Researcher: The target is a calcium-binding domain from Hexamita inflata: MPKYSIEQFENMFKEADVNKDHKISLPEIISYLLSKSMKVNEDRTKKYFAMFDKDQSQYLDIKEWVRLMEVLYGDE

The starting antibody Fv, numbered sequentially along each chain, is: VH: QVQLQESGPGLVKPSQTLSLTCSFSGFSLSTSDVAVGWIRQPSGKGLEWLAHIYYDDHAYYNPSLKSRLTISKDTSKNQVSLKITSVTAADTAVYFCARLATYLKIFDSWGQGTLVTVSS VL: DIQMTQSTSSLSASVGDRVTITCRASQSAGEKVNWYQQKPGKAVKLLIYWADFLSSGVPSRFSGSGSGTDYTLTISSLQQEDFATYFCQQRLNGVRTFGQGTKLEIK

Computed backbone of the complex, before any changes:
Amino acid sequence: MPKYSIEQFENMFKEADVNKDHKISLPEIISYLLSKSMKVNEDRTKKYFAMFDKDQSQYLDIKEWVRLMEVLYGDE
Amino acid sequence: QVQLQESGPGLVKPSQTLSLTCSFSGFSLSTSDVAVGWIRQPSGKGLEWLAHIYYDDHAYYNPSLKSRLTISKDTSKNQVSLKITSVTAADTAVYFCARLATYLKIFDSWGQGTLVTVSS
Amino acid sequence: DIQMTQSTSSLSASVGDRVTITCRASQSAGEKVNWYQQKPGKAVKLLIYWADFLSSGVPSRFSGSGSGTDYTLTISSLQQEDFATYFCQQRLNGVRTFGQGTKLEIK
């Protein structure tokens, strides 16, 4: 079984989106992951954040977040 | 420059074990960033993923073929090998090895392929 | 396992045409769909990953789209070098399956 489901990643987005604006910045992502005691490679996280932030808004929506989380923590 | 090259027996008799070797250069199978896998193509047909293996020997297999497949690596030789037991004519195909980019989960570099024919 | 169906096995077109190749998954593929190009005597080439990301070095005339069960590869203005066989591939839940291929031929 995969370690994380898509639904679990979606729920993590909702938890991390403290101000409820439906988007999350790179600093917020790193802070959230550290708060959950997850292993964080900041350079890798920054690289794939930029890849999924197609419009260069400096934020990810929930779909882009799920793609990022699948890259960093997803199974096969 | 990333390169992968397949080598195999060319001809194998039914019921025998098919052994393939992938030799690669331009990267090493020593970090979590890459894996190496096998994909085959029967003549005039589509592609079929077989297996891939990571630097730490974790291996993933096509469930429909898992009982007949064994993938292994020799990191010091930059080689990955695949064995397919109890072959039949259905195993006649061009066999490709390819590099799997671990985070994006894509086969981003492929070998040219080697033909294996199963025939009496 | 998710089966990928490319309903068109062969497609004829002329240089300059806009070409669309389709792929249908037997259940939602979660946009974990890649497109590969195969030419005789050459290594298979990745074109598109995650449904719509263009691989490095691939011409911008190639694009991908889709979600759920329906995915497409589009070539906006066909070039001579684009005559090849195109495969979609899904990887949801770690099991990788390919479509049977669509051969793009010169008209």

Modeller: All structures and binding effects here are computed predictions, not measurements.

Researcher: The first variant changes VH Tyr60 to Asn, VH Tyr103 to Phe, VL Asn93 to Pro and VL Arg96 to Gly. Tyr103 rests against target Arg44, Tyr48 and Val71, while target Glu76 touches Tyr60, grazes Asn93 and pairs with Arg96. Is affinity expected to increase?

Modeller: No; essentially no change is expected, so the starting design remains our template. Phe103 keeps Arg44 and Tyr48. The other replaced positions release Glu76, as do VH His52 and Tyr54, while VL Tyr49 gains target Met51, possibly compensating.

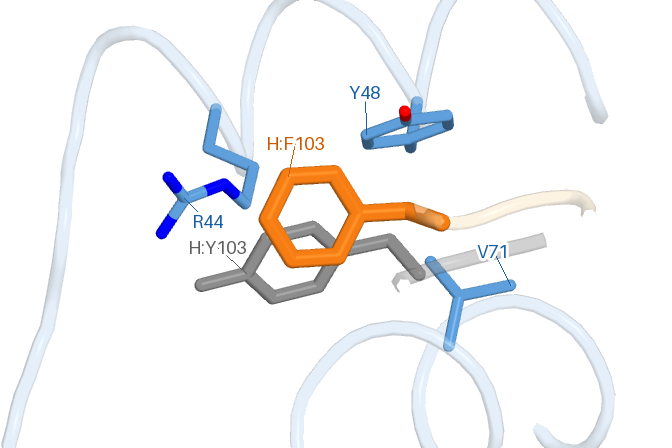
VH Tyr103 (gray) to Phe (orange), with target Arg44, Tyr48 and Val71 (blue). Throughout, dashed lines are the polar contacts of just the one model drawn; only those that persist from model to model count as bonds in the text.

Researcher: Would ordering just VH Tyr60 to Asn, replacing the ring against target Glu76, give me a better binder?

Modeller: No, a predicted equivalent. Asn60 only brushes Glu76, VH His52 loses its hydrogen bond there and VH Tyr54 its packing. These contacts seem to contribute little.

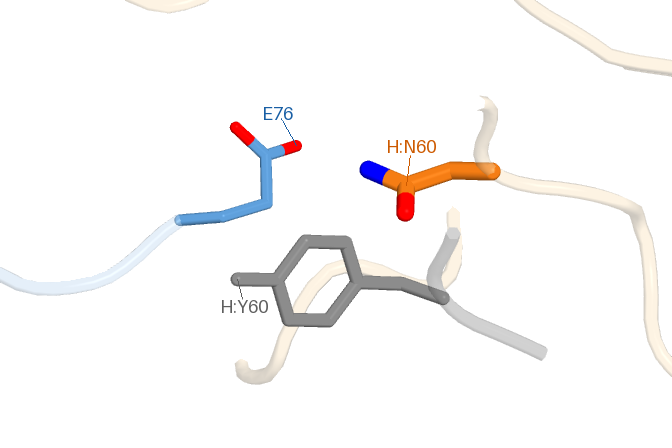
VH Tyr60 to Asn, with target Glu76.

Researcher: Take VH Tyr60 to Phe with VL Glu31 to Gly, Trp50 to Tyr and Arg91 to Trp. On the target, Tyr60 touches Glu76, Glu31 pairs with Arg67, Trp50 covers Phe52, Arg67, Glu70 and Val71, and Arg91 skims Asp75 and Glu76. Would these strengthen the grip?

Modeller: No, the predicted grip is far weaker, and no reliable bound arrangement emerges. Shrinking the broadly packed Trp50 is a plausible cause, but no replacement is isolated.

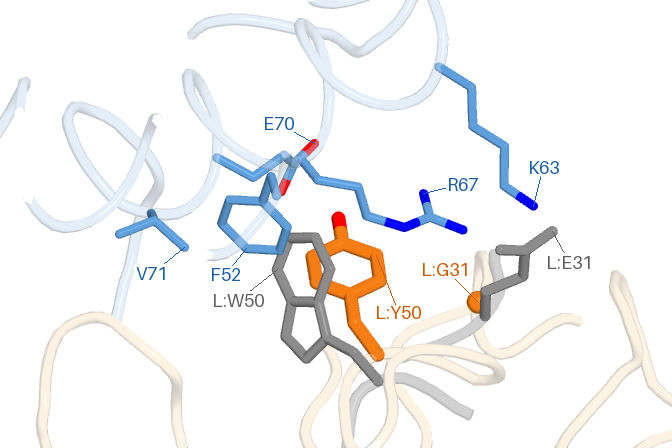
VL Trp50 to Tyr and Glu31 to Gly, with target Phe52, Lys63, Arg67, Glu70 and Val71.

Researcher: Next is VH Tyr103 to Lys with VL Lys32 to Asn, Asp52 to Trp and Gly94 to Arg. On the target, Tyr103 meets Arg44, Tyr48 and Val71, Lys32 pairs with Glu70, Asp52 with Lys54 and Arg67, and Gly94 hydrogen-bonds to Glu76. Is higher affinity expected?

Modeller: No; a large decrease is expected. The binder cannot be placed with confidence. Lost aromatic packing and lost charge pairing could both contribute.

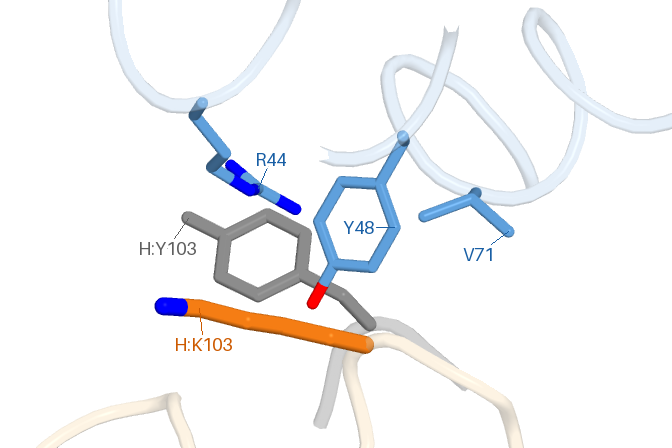
VH Tyr103 to Lys, with target Arg44, Tyr48 and Val71.

Researcher: VL Gly94 bonds backbone to backbone with target Glu76. Would ordering Gly94 to Arg alone give me a better binder?

Modeller: No, a worse one is predicted, with its placement uncertain. The loop may need glycine's flexibility or small size there.

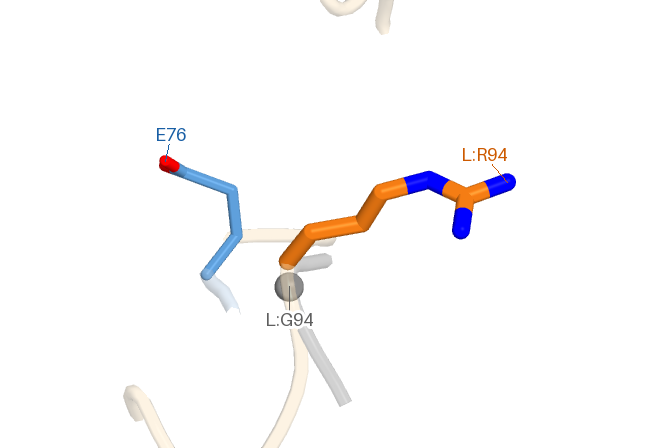
VL Gly94 to Arg, laid onto the template's pose, with target Glu76.

Researcher: Would VL Lys32 to Glu, at the salt bridge with target Glu70, strengthen the grip?

Modeller: No, it greatly weakens predicted binding, leaving no trustworthy pose. An attraction probably becomes a repulsion between carboxylates.

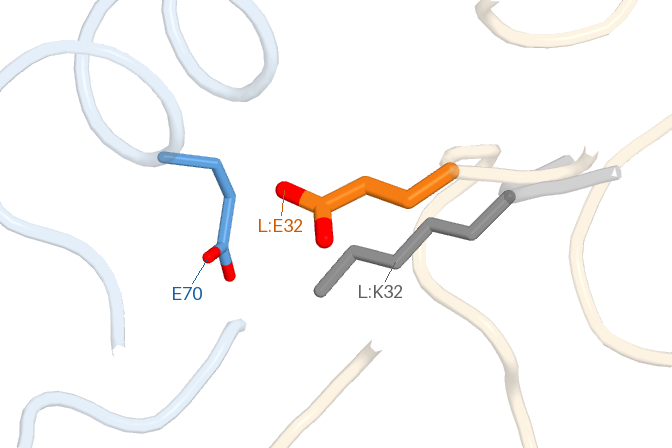
VL Lys32 to Glu, with target Glu70.

Researcher: VL Glu31 forms a salt bridge with target Arg67. Is Glu31 to Phe expected to increase affinity?

Modeller: Yes, an increase is expected, and this becomes the template. Phe31 lies against Arg67, and VL Arg91 gains a hydrogen bond to the target's Asp75 backbone, although VH Asp33 loses its bridge to target Arg44. Arginine's flat guanidinium and long stem suit aromatic packing, which may outweigh the original charge pair.

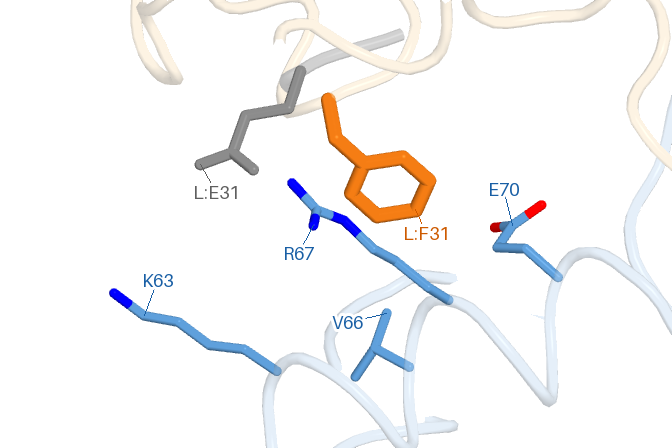
VL Glu31 to Phe, with target Lys63, Val66, Arg67 and Glu70.

Researcher: VL Asn93 hardly reaches target Glu76. Would ordering Asn93 to His give me a better binder?

Modeller: No, the modelled binder is equivalent, so Asn stays. His93 makes no lasting target contact, which probably explains the indifference.

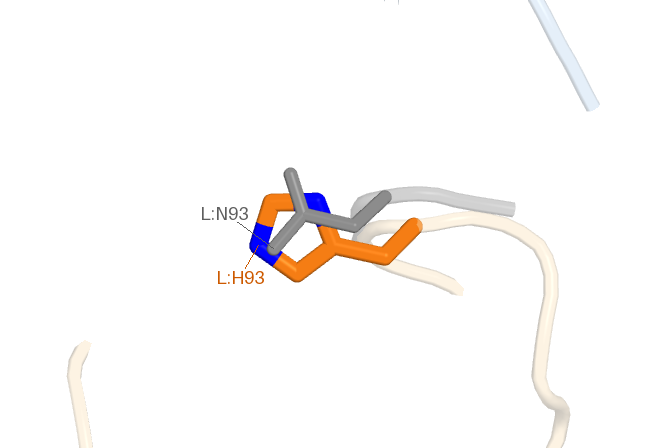
VL Asn93 to His, with no target residue close enough to draw.

Researcher: VL Asp52 pairs with target Lys54 and Arg67. Would Asp52 to Tyr strengthen the grip?

Modeller: No, it weakens the computed grip. Tyr52 merely grazes Arg67, and VL Arg91 loses its bond to target Asp75. A bulky, uncharged ring seems a poor fit beside this basic patch.

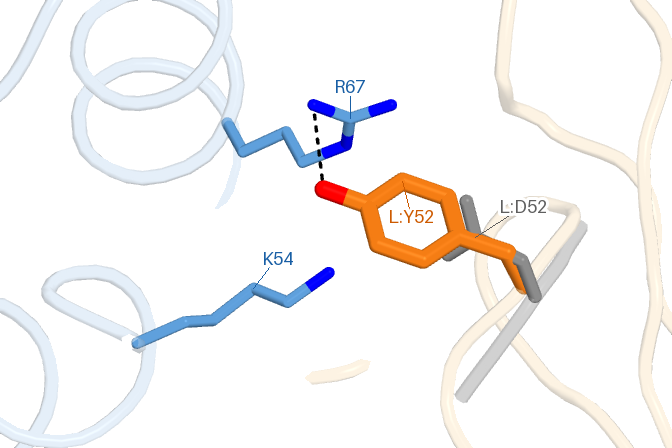
VL Asp52 to Tyr, with target Lys54 and Arg67.

Researcher: VL Ala29 has no consistent target contact. Is Ala29 to Ser expected to increase affinity?

Modeller: Yes, an increase is expected, and Ser29 joins the template. It only brushes target Ile6, but VL Phe31 now reaches Ile6 too, and VL Arg91 forms salt bridges with target Glu70 and Asp75. VL Asp52 loses its bridge to target Arg67. The benefit looks indirect, perhaps from the loop settling differently.

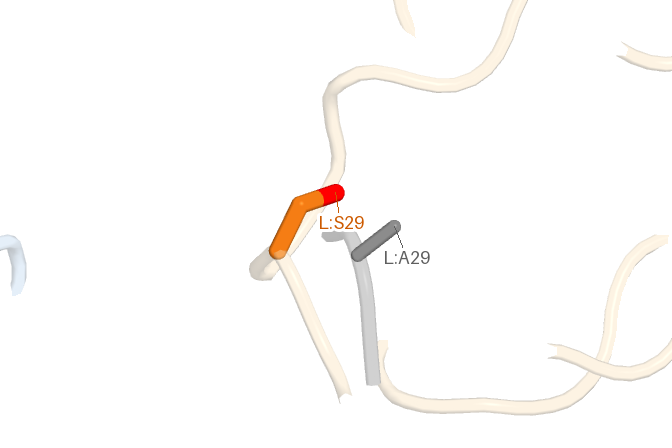
VL Ala29 to Ser, with no target residue near enough to show.

Researcher: VL Phe31 now nestles against target Ile6, Val66, Arg67 and Glu70. Would ordering Phe31 to Tyr give me a better binder?

Modeller: No, a worse binder is predicted. Tyr31 keeps the other contacts but loses Glu70. Its hydroxyl may be hard to accommodate on this partly hydrophobic surface.

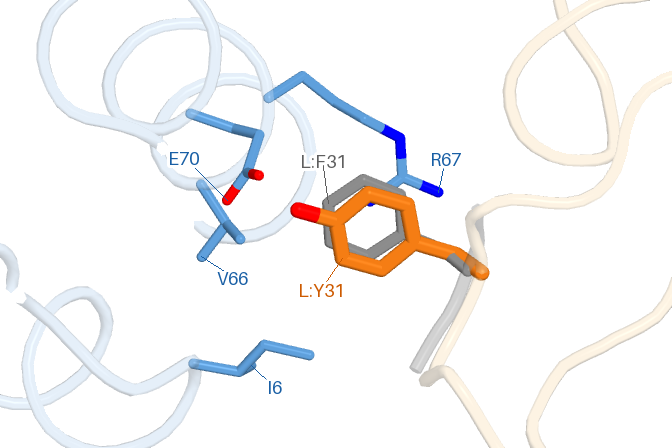
VL Phe31 to Tyr, with target Ile6, Val66, Arg67 and Glu70.

Researcher: Consider VH Ser32 to Glu and Asp33 to Thr, with VL Asp52 to Asn and Phe53 to Gly. Neither VH residue holds a steady contact. Asp52 now pairs with target Lys63, and Phe53 lies against target Phe52, Lys54 and Arg67. Would these strengthen the grip?

Modeller: Yes, predicted binding strengthens, and all four enter the template. VH Glu32 forms a salt bridge with target Arg44, Asn52 skims Lys54 and Arg67, and Thr33 and Gly53 make no stable contact. The new bridge may outweigh the losses, but no replacement can be credited separately.

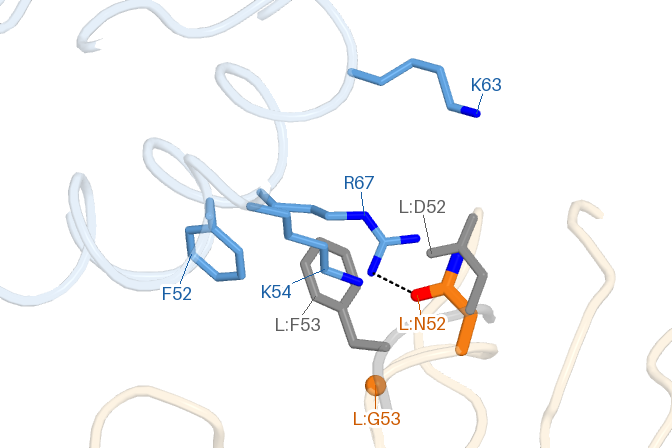
VL Phe53 to Gly and Asp52 to Asn, with target Phe52, Lys54, Lys63 and Arg67.

Researcher: VH Tyr103 still meets target Arg44, Tyr48 and Val71, and now hydrogen-bonds to Arg44. Is Tyr103 to Leu expected to increase affinity?

Modeller: No; a decrease is expected. Leu103 touches the same residues without the hydrogen bond. Hydrophobic contact alone apparently cannot substitute for tyrosine.

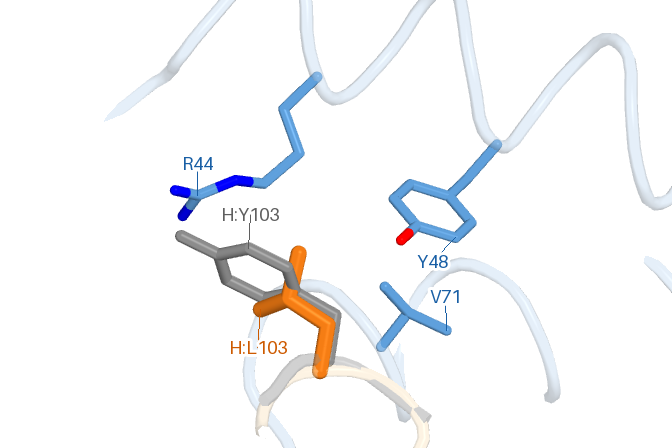
VH Tyr103 to Leu, with target Arg44, Tyr48 and Val71.

Researcher: Would ordering VH Tyr103 to Gln, at that same patch, give me a better binder?

Modeller: No, a worse one is predicted. Gln103 keeps the hydrogen bond and the packing with target Arg44 and Tyr48, but misses Val71. The bridges from VH Glu32 to Arg44 and VL Arg91 to target Asp75 also go. Since Phe is tolerated in the first variant, the aromatic ring probably matters more than the hydrogen bond.

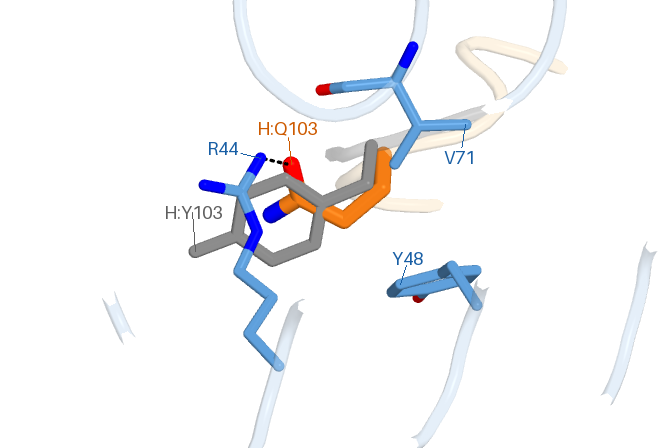
VH Tyr103 to Gln, with target Arg44, Tyr48 and Val71.

Researcher: Take VH Tyr60 to Asn, Thr102 to Val and Tyr103 to Pro, with VL Asn52 to Asp. Tyr60 touches target Glu76, Thr102 lacks a steady partner, Tyr103 holds that same patch, and Asn52 grazes target Lys54 and Arg67. Would these strengthen the grip?

Modeller: No, the modelled grip weakens. Pro103 meets target Tyr48, Met51 and Val71, but both it and VH Glu32 lose target Arg44. Asn60 hydrogen-bonds to Glu76, Asp52 pairs with Arg67, VH Lys105 gains bonds to target Asp75 and Glu76, and Val102 stays unengaged. Losing the aromatic ring and Arg44 may outweigh those gains, though the effects cannot be separated.

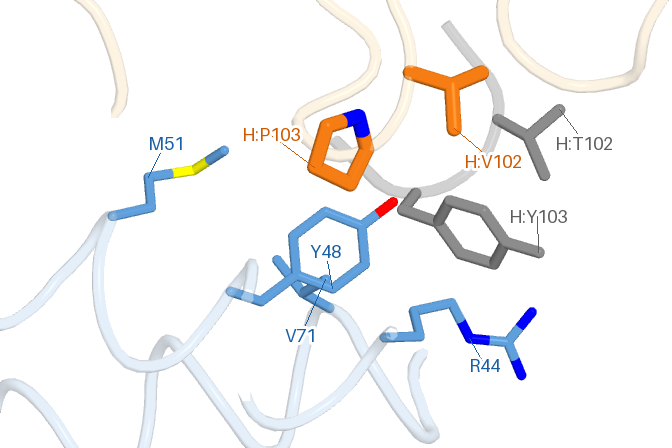
VH Tyr103 to Pro and Thr102 to Val, with target Arg44, Tyr48, Met51 and Val71.

Researcher: Which design ranks highest?

Modeller: The template carrying VH Glu32 and Thr33 with VL Ser29, Phe31, Asn52 and Gly53, predicted to bind far better than the start: VH: QVQLQESGPGLVKPSQTLSLTCSFSGFSLSTETVAVGWIRQPSGKGLEWLAHIYYDDHAYYNPSLKSRLTISKDTSKNQVSLKITSVTAADTAVYFCARLATYLKIFDSWGQGTLVTVSS VL: DIQMTQSTSSLSASVGDRVTITCRASQSSGFKVNWYQQKPGKAVKLLIYWANGLSSGVPSRFSGSGSGTDYTLTISSLQQEDFATYFCQQRLNGVRTFGQGTKLEIK

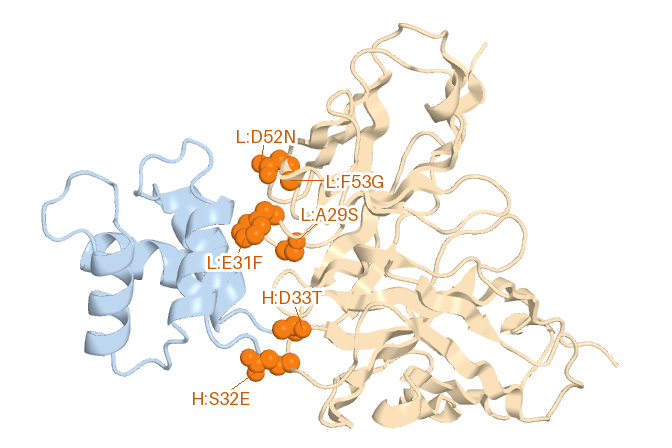
The whole final complex, with the target pale blue, the binder pale orange and side chains differing from the start as orange spheres.

Researcher: What does this target want from a binder?

Modeller: The predictions favor aromatic rings against its helices: Tyr at VH 103 on target Arg44, Tyr48 and Val71, and Phe at VL 31 on target Ile6, Val66, Arg67 and Glu70. VL Trp50 also packs broadly, though it is never replaced alone.

They favor positive side chains facing the target's acidic end, with VL Lys32 at Glu70 and VL Arg91 at Glu70 and Asp75. Gly suits VL 94, Ser suits VL 29, and Glu at VH 32 may help by pairing with target Arg44. VH 60 and VL 93 are more forgiving.

They disfavor a negative charge at VL 32, Tyr at VL 31 or 52, Arg at VL 94, and giving up the aromatic ring at VH 103.